# Side-chain substitutions in a nanobody against an S4 domain protein

The target is an RNA-binding S4 domain-containing protein from an Erysipelotrichia bacterium, and the binder is a 126-residue nanobody.

Target sequence: MIVKINTEYIELQQFLKLTDWISSGGEAKIAVKKLKIKIDGAEENRRGRKIYPGSIVEIENKKYEVK

Starting nanobody: QVQLVESGGGLVQAGGSLRLSCAASGNISDLNIRGWYRQTPGSQRELVATISSIEIDPAGNTNYVDSVKGRFTISGDNAKNTVYLQMSSLKPEDTAVYYCNLELFPPGDSGSENYWGQGTQVTVSS

Numbering runs sequentially along each chain, not by an antibody scheme. All structures and binding outcomes here are computed, not measured.

The starting design engages the target with all three CDR loops. In CDR1, Asp30 rests against target Thr7, Leu31 lies among target Thr7, Ile10, Gln14 and Leu18, and Ile33 also meets Leu18. CDR2 follows the target's N-terminal strand: Glu55 and Asp57 make backbone-to-backbone hydrogen bonds with target Lys4 and Ile2, Ile54 touches target Ile5 and Leu18, and Ile56 sits against target Met1, Val3 and Thr19. In CDR3, Phe105 covers the target helix at Lys17 and Leu18 and hydrogen-bonds through its backbone to Gln14. The Gly108 backbone bonds to target Glu11 and Gln13, and Asp109 forms a salt bridge with target Arg47.

Each variant is built on the best design so far, called the baseline, and compared with it.

1. Benchmarked against the baseline, the Asp109Phe variant ranks about equally for predicted binding. This CDR3 substitution gives up the salt bridge to target Arg47, and the new ring only grazes target Glu11 and Gln14. Binder Gly108 also loses its bond to target Gln13. Those polar contacts appear dispensable, or else their loss is offset. The baseline stays as it is.

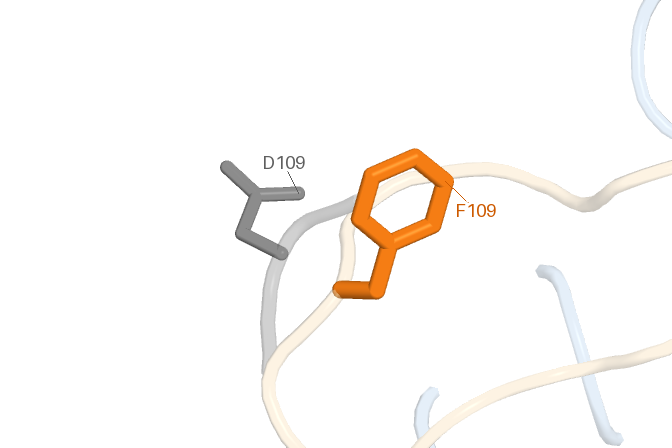
Asp109Phe, with the old binder laid onto the new pose and no target residue near enough to draw; close-ups show the old side chain in gray, the new one in orange and target residues in blue. Each close-up shows one of several predicted models, with close polar atoms joined by dashes; the discussion ignores those that don't recur across predictions.

2. The takeaway for Glu55Gln, Asp57Trp and Pro106Tyr together is that predicted binding deteriorates. In the baseline, the two CDR2 residues pair with the target's backbone at Lys4 and Ile2, while Pro106 in CDR3 brushes target Gln14. The variant has no reliable pose to inspect. Removing two acids near a lysine while adding two bulky rings could be costly, but no single substitution can be blamed. All three are dropped.

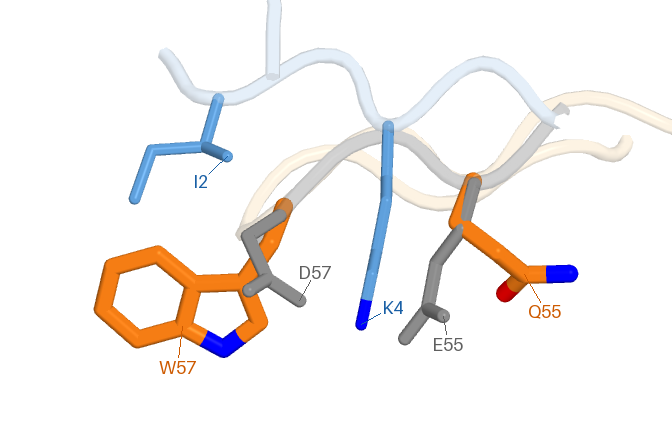
Glu55Gln and Asp57Trp, shown with target Ile2 and Lys4.

3. For Asp57Glu, the computed verdict is binding essentially unchanged from the baseline. The backbone bond to target Ile2 persists, and the longer acid now lies against target Lys4 and forms a salt bridge with it. Surface salt bridges often yield little because both charges must shed water, which may be the case here. Asp57 stays for now.

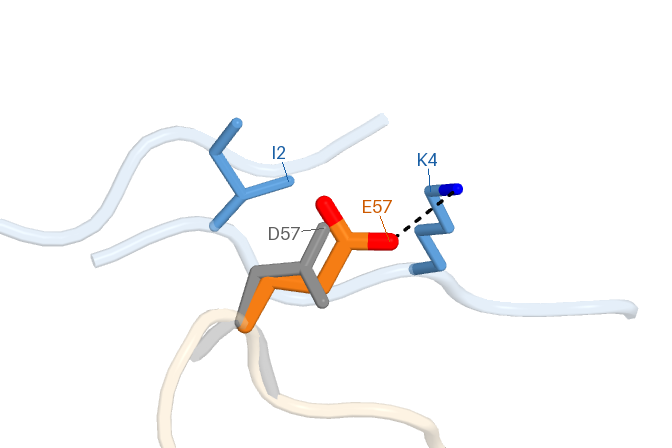
Asp57Glu, shown with target Ile2 and Lys4.

4. Set against the baseline, Pro107Phe ranks higher for predicted binding. The CDR3 proline only skims target Glu11 and Gln14, whereas phenylalanine lies against both and extends to target Thr7 and Tyr9. The added coverage seems to outweigh the loss of the bond from binder Gly108 to target Gln13 and the salt bridge from binder Asp109 to target Arg47. This variant becomes the baseline.

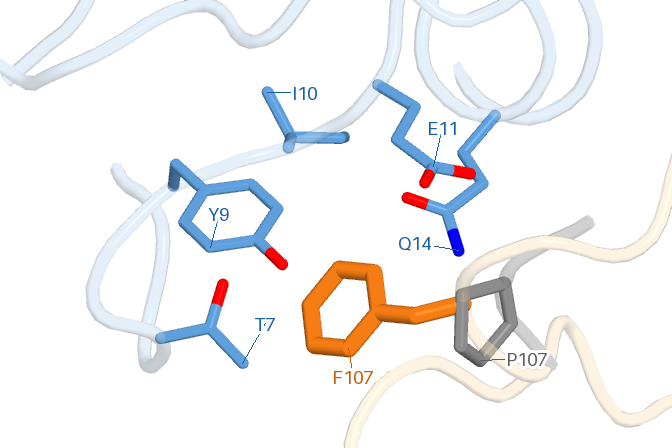
Pro107Phe, shown with target Thr7, Tyr9, Ile10, Glu11 and Gln14.

5. With Ile56Met, predicted binding deteriorates sharply. Isoleucine at this CDR2 position nestles against target Met1, Val3 and Thr19, and with methionine the complex cannot be modelled convincingly. Both are hydrophobic, so shape is the likely issue: a β-branched side chain favors an extended backbone and may fit this site better than a long, flexible one. Ile56 is retained.

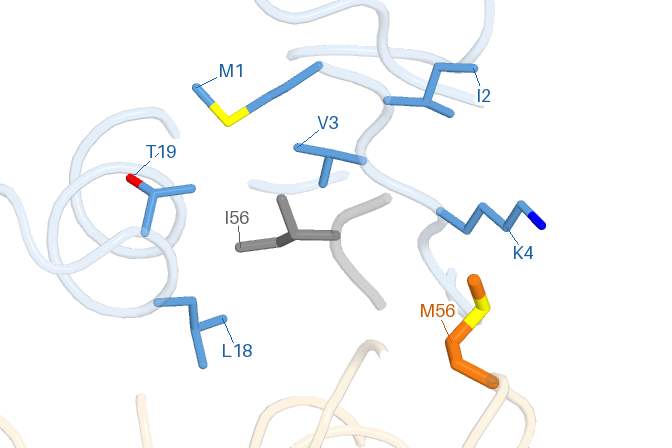
Ile56Met, with the variant laid onto the earlier design's pose beside target Met1, Ile2, Val3, Lys4, Leu18 and Thr19.

6. The call on Phe105His is weaker predicted binding than the baseline. Phenylalanine covers target Leu18 and Lys17, and the histidine variant yields no dependable pose. A polar ring is probably a poor partner for a leucine and the hydrocarbon stem of a lysine. The substitution is discarded.

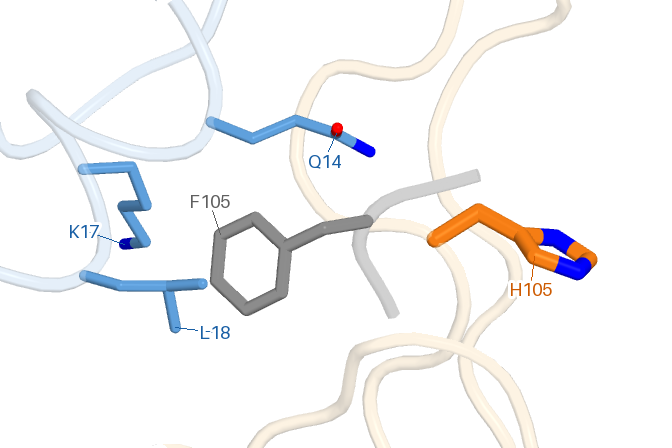
Phe105His, shown with target Gln14, Lys17 and Leu18.

7. Compared with the baseline, the variant combining Asp57Glu, Phe105Val and Asp109Phe ranks higher for predicted binding. Glu57 keeps the backbone bond to target Ile2 and the salt bridge to Lys4, which Asp57 also makes in this baseline. Val105 preserves the backbone bond to target Gln14 and fits against Gln14, Lys17 and Leu18. At position 109, a backbone bond to target Gln13 gives way to a ring lying across Gln13, Gln14, Lys17 and Gly25.

Asp57Glu and Asp109Phe were each neutral in the starting design, so context appears to matter. The smaller valine may make room for Phe109 on the helix, although this variant cannot apportion the credit. All three are carried forward.

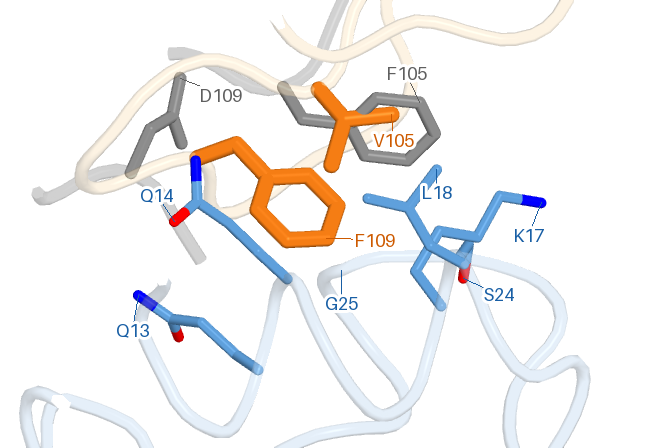
Phe105Val and Asp109Phe, shown with target Gln13, Gln14, Lys17, Leu18, Ser24 and Gly25.

8. The result for Pro106Ala is that predicted binding declines. Either residue hydrogen-bonds through its backbone to target Gln14, and binder Ile56 even gains contact with target Val3, so the contacts do not explain the drop. Proline's rigidity may help hold CDR3 in shape. Pro106 remains.

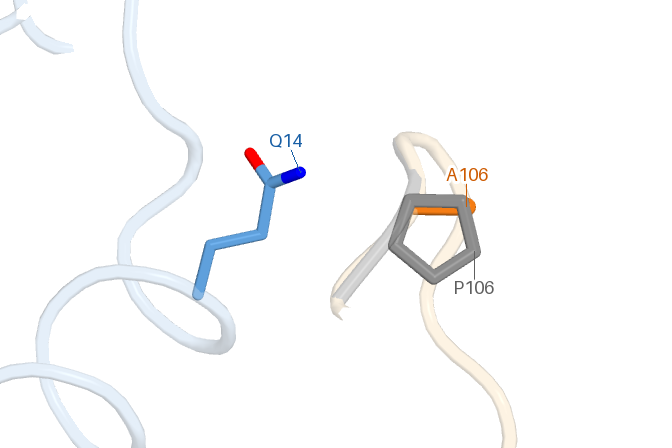
Pro106Ala, shown with target Gln14.

9. For Ile56Gln, the computed verdict is binding greatly weakened relative to the baseline. Isoleucine touches target Met1 in the baseline, and no trustworthy pose emerges with glutamine. Like methionine, glutamine lacks a β-branch, and it also brings a polar amide to a largely nonpolar site. Both results suggest a need for isoleucine's compact shape, and Ile56 is kept.

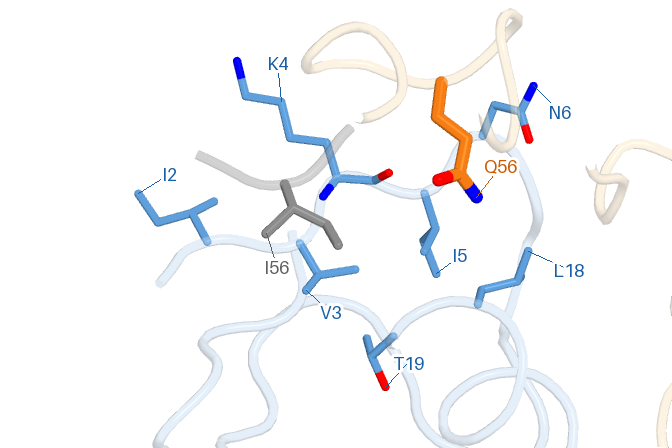
Ile56Gln, with the variant laid onto the earlier design's pose beside target Ile2, Val3, Lys4, Ile5, Asn6, Leu18 and Thr19.

10. Benchmarked against the baseline, Ser112Ala ranks about equally for predicted binding. This CDR3 serine makes only glancing contact with target Ser24, and alanine has no consistent partner. The hydroxyl evidently contributes little. The baseline is unchanged.

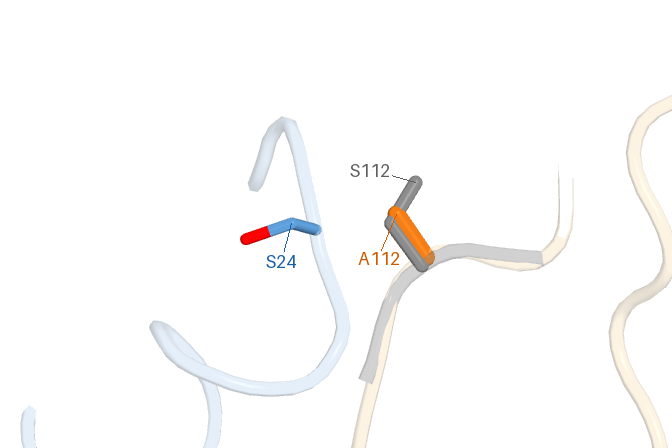
Ser112Ala, shown with target Ser24.

11. The takeaway for Ser53Arg, Glu103Phe and Phe107Tyr together is that predicted binding falls steeply. In the baseline, Ser53 in CDR2 brushes target Leu18, Glu103 in CDR3 forms a salt bridge with target Lys17, and Phe107 covers target Thr7, Tyr9, Glu11 and Gln14. The variant's pose is too uncertain to read. A large cation beside Leu18 and the removal of the salt bridge are plausible causes, but neither is tested alone. None of the three is adopted.

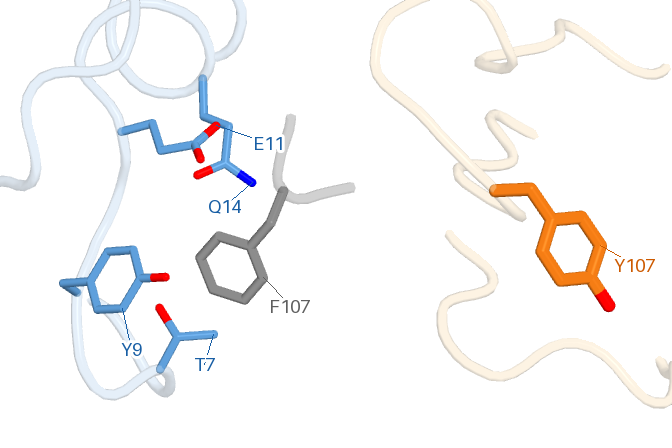
Phe107Tyr, with the variant laid onto the earlier design's pose beside target Thr7, Tyr9, Glu11 and Gln14.

12. The call on Asp30Arg, Gly108Tyr and Ser112Gly together is weaker predicted binding. Arg30 in CDR1 loses the aspartate's contact with target Thr7, and Gly112 loses the serine's light touch on target Ser24. Tyr108 keeps the backbone bond to target Glu11 and adds a hydrogen bond and side-chain contact with Arg47. Meanwhile, binder Val105 loses its bond to target Gln14, and Phe109 slips off target Gln13 and Gln14. Losing hold of the helix may cost more than reaching Arg47 repays, though the individual effects are unresolved. The set is dropped.

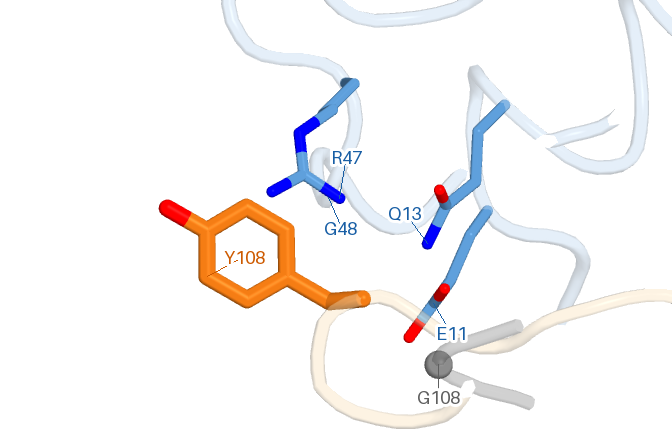
Gly108Tyr, shown with target Glu11, Gln13, Arg47 and Gly48.

13. Relative to the baseline, Gly108Ile ranks lower for predicted binding. Glycine's backbone bond to target Glu11 disappears, and isoleucine merely grazes Glu11 and Gln13. Binder Ile56 gains contact with target Val3, but Phe109 comes away from target Gln13, Gln14 and Gly25. Both variants with a bulky residue at 108 disturb Phe109, suggesting that glycine lets the loop turn so the ring can settle. Gly108 stays.

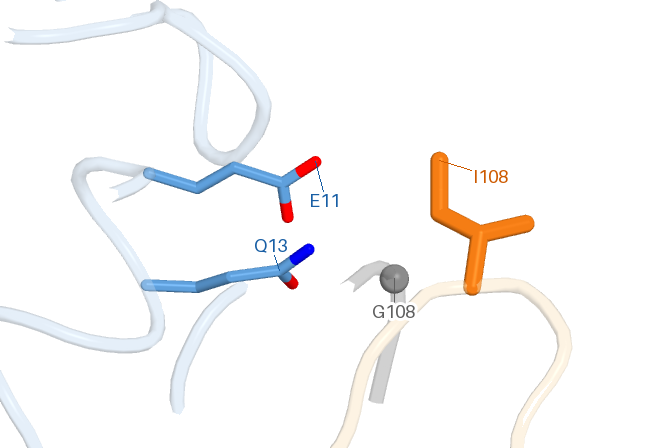
Gly108Ile, shown with target Glu11 and Gln13.

14. With Phe107Glu, predicted binding improves. Glutamate gives up the ring's contacts with target Thr7 and Gln14, but still lies against Tyr9 and Glu11 and adds a hydrogen bond to Tyr9. Binder Glu57 also settles against target Lys4. The new carboxylate sits close to the like charge of target Glu11, a penalty that the hydrogen bond may offset. What phenylalanine and glutamate share, and proline lacks, is the reach to meet Tyr9. This variant becomes the baseline.

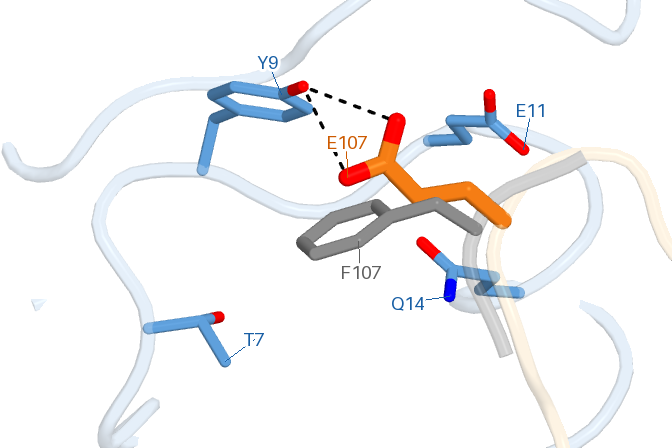
Phe107Glu, shown with target Thr7, Tyr9, Glu11 and Gln14.

15. For Ser112Gln, the computed verdict is binding improved over the baseline. Serine skims target Ser24, while glutamine has no lasting target contact. Its neighbor, binder Glu113, gains a hydrogen bond to the backbone of target Gly25. Elsewhere, binder Asp30 leaves target Thr7, and binder Pro106 and Ser110 lose backbone bonds to target Gln14 and Gly26, respectively. These contacts do not clearly account for the gain, which may come indirectly from a shift in the loop. Gln112 is carried forward.

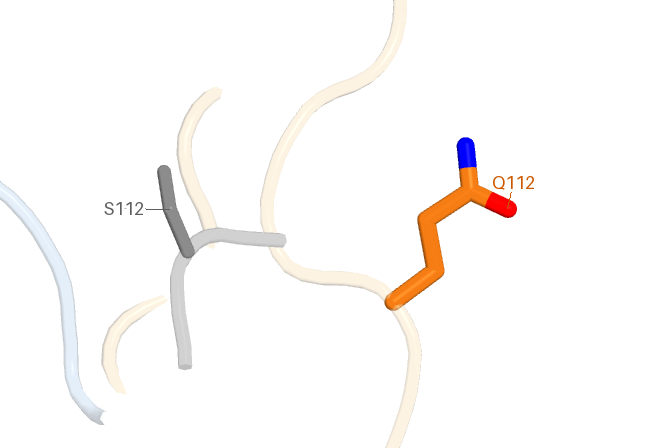
Ser112Gln, with the old binder laid onto the new pose and no target residue near enough to draw.

16. Benchmarked against the baseline, Phe109Ser ranks far lower for predicted binding. The ring spans target Gln13, Gln14, Lys17 and Gly25, whereas serine only just reaches Gln13. This single substitution indicates that the ring, neutral when first tried, has become a major support in the remodelled loop. Phe109 is retained.

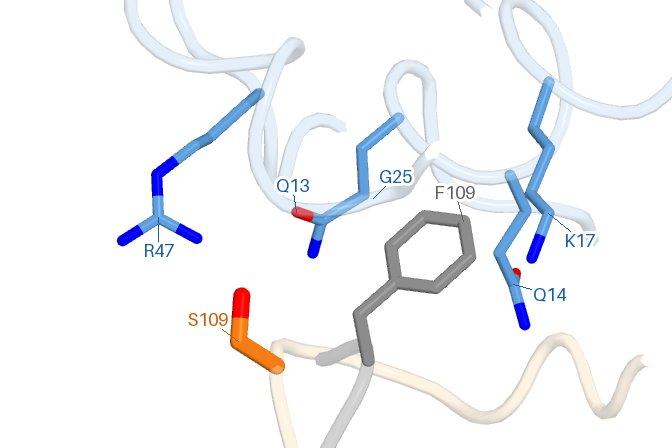
Phe109Ser, shown with target Gln13, Gln14, Lys17, Gly25 and Arg47.

17. The takeaway for Glu55Ser is that predicted binding deteriorates sharply, and no credible pose remains. In the baseline, Glu55 bonds backbone-to-backbone with target Lys4. Serine could make the same bond, so that contact alone does not explain the loss. Glutamate may favor the extended backbone needed for pairing, or offer a general attraction to the lysine. Glu55 is kept.

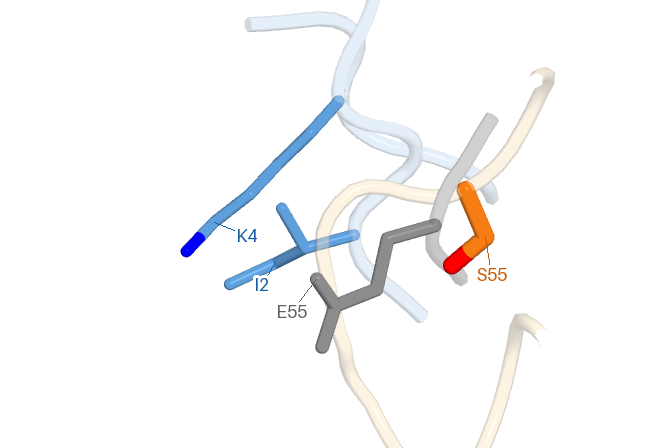
Glu55Ser, with the variant laid onto the earlier design's pose beside target Ile2 and Lys4.

The best design overall is the one from variant 15. It differs from the start by Asp57Glu, Phe105Val, Pro107Glu, Asp109Phe and Ser112Gln, has a confidently modelled interface, and is predicted to bind far better.

Final nanobody: QVQLVESGGGLVQAGGSLRLSCAASGNISDLNIRGWYRQTPGSQRELVATISSIEIEPAGNTNYVDSVKGRFTISGDNAKNTVYLQMSSLKPEDTAVYYCNLELVPEGFSGQENYWGQGTQVTVSS

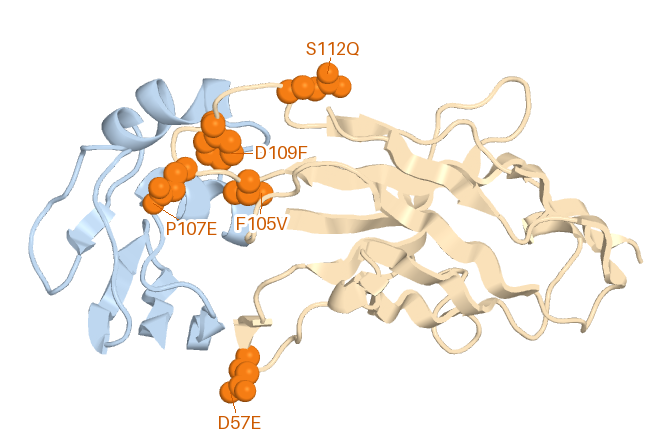
The whole final complex, with the target in pale blue, the binder in pale orange and side chains that differ from the start as orange spheres.

For this target, the predictions favor a binder that holds both the N-terminal strand and the neighboring helix. Along the strand, they favor backbone pairing with target Ile2 and Lys4, glutamate at binder position 55 and either acid at 57. Between these, position 56 prefers β-branched isoleucine against target Met1, Val3 and Thr19.

On the helix, the favored design surrounds target Leu18 with nonpolar side chains from binder Leu31, Ile33, Ile54 and Val105, and pairs target Lys17 with binder Glu103. Phenylalanine at 109 covers target Gln13, Gln14, Lys17 and Gly25, apparently positioned with help from Pro106 and Gly108. Position 107 does best with a side chain that reaches target Tyr9 and can hydrogen-bond to it, and glutamine is preferred at 112 for reasons that remain unclear.

The predictions argue against serine at 55, long flexible side chains at 56, a polar ring at 105, replacing the proline at 106, bulk at 108 and shrinking the ring at 109. They also give little reason to pursue target Arg47 at the expense of contact with the helix.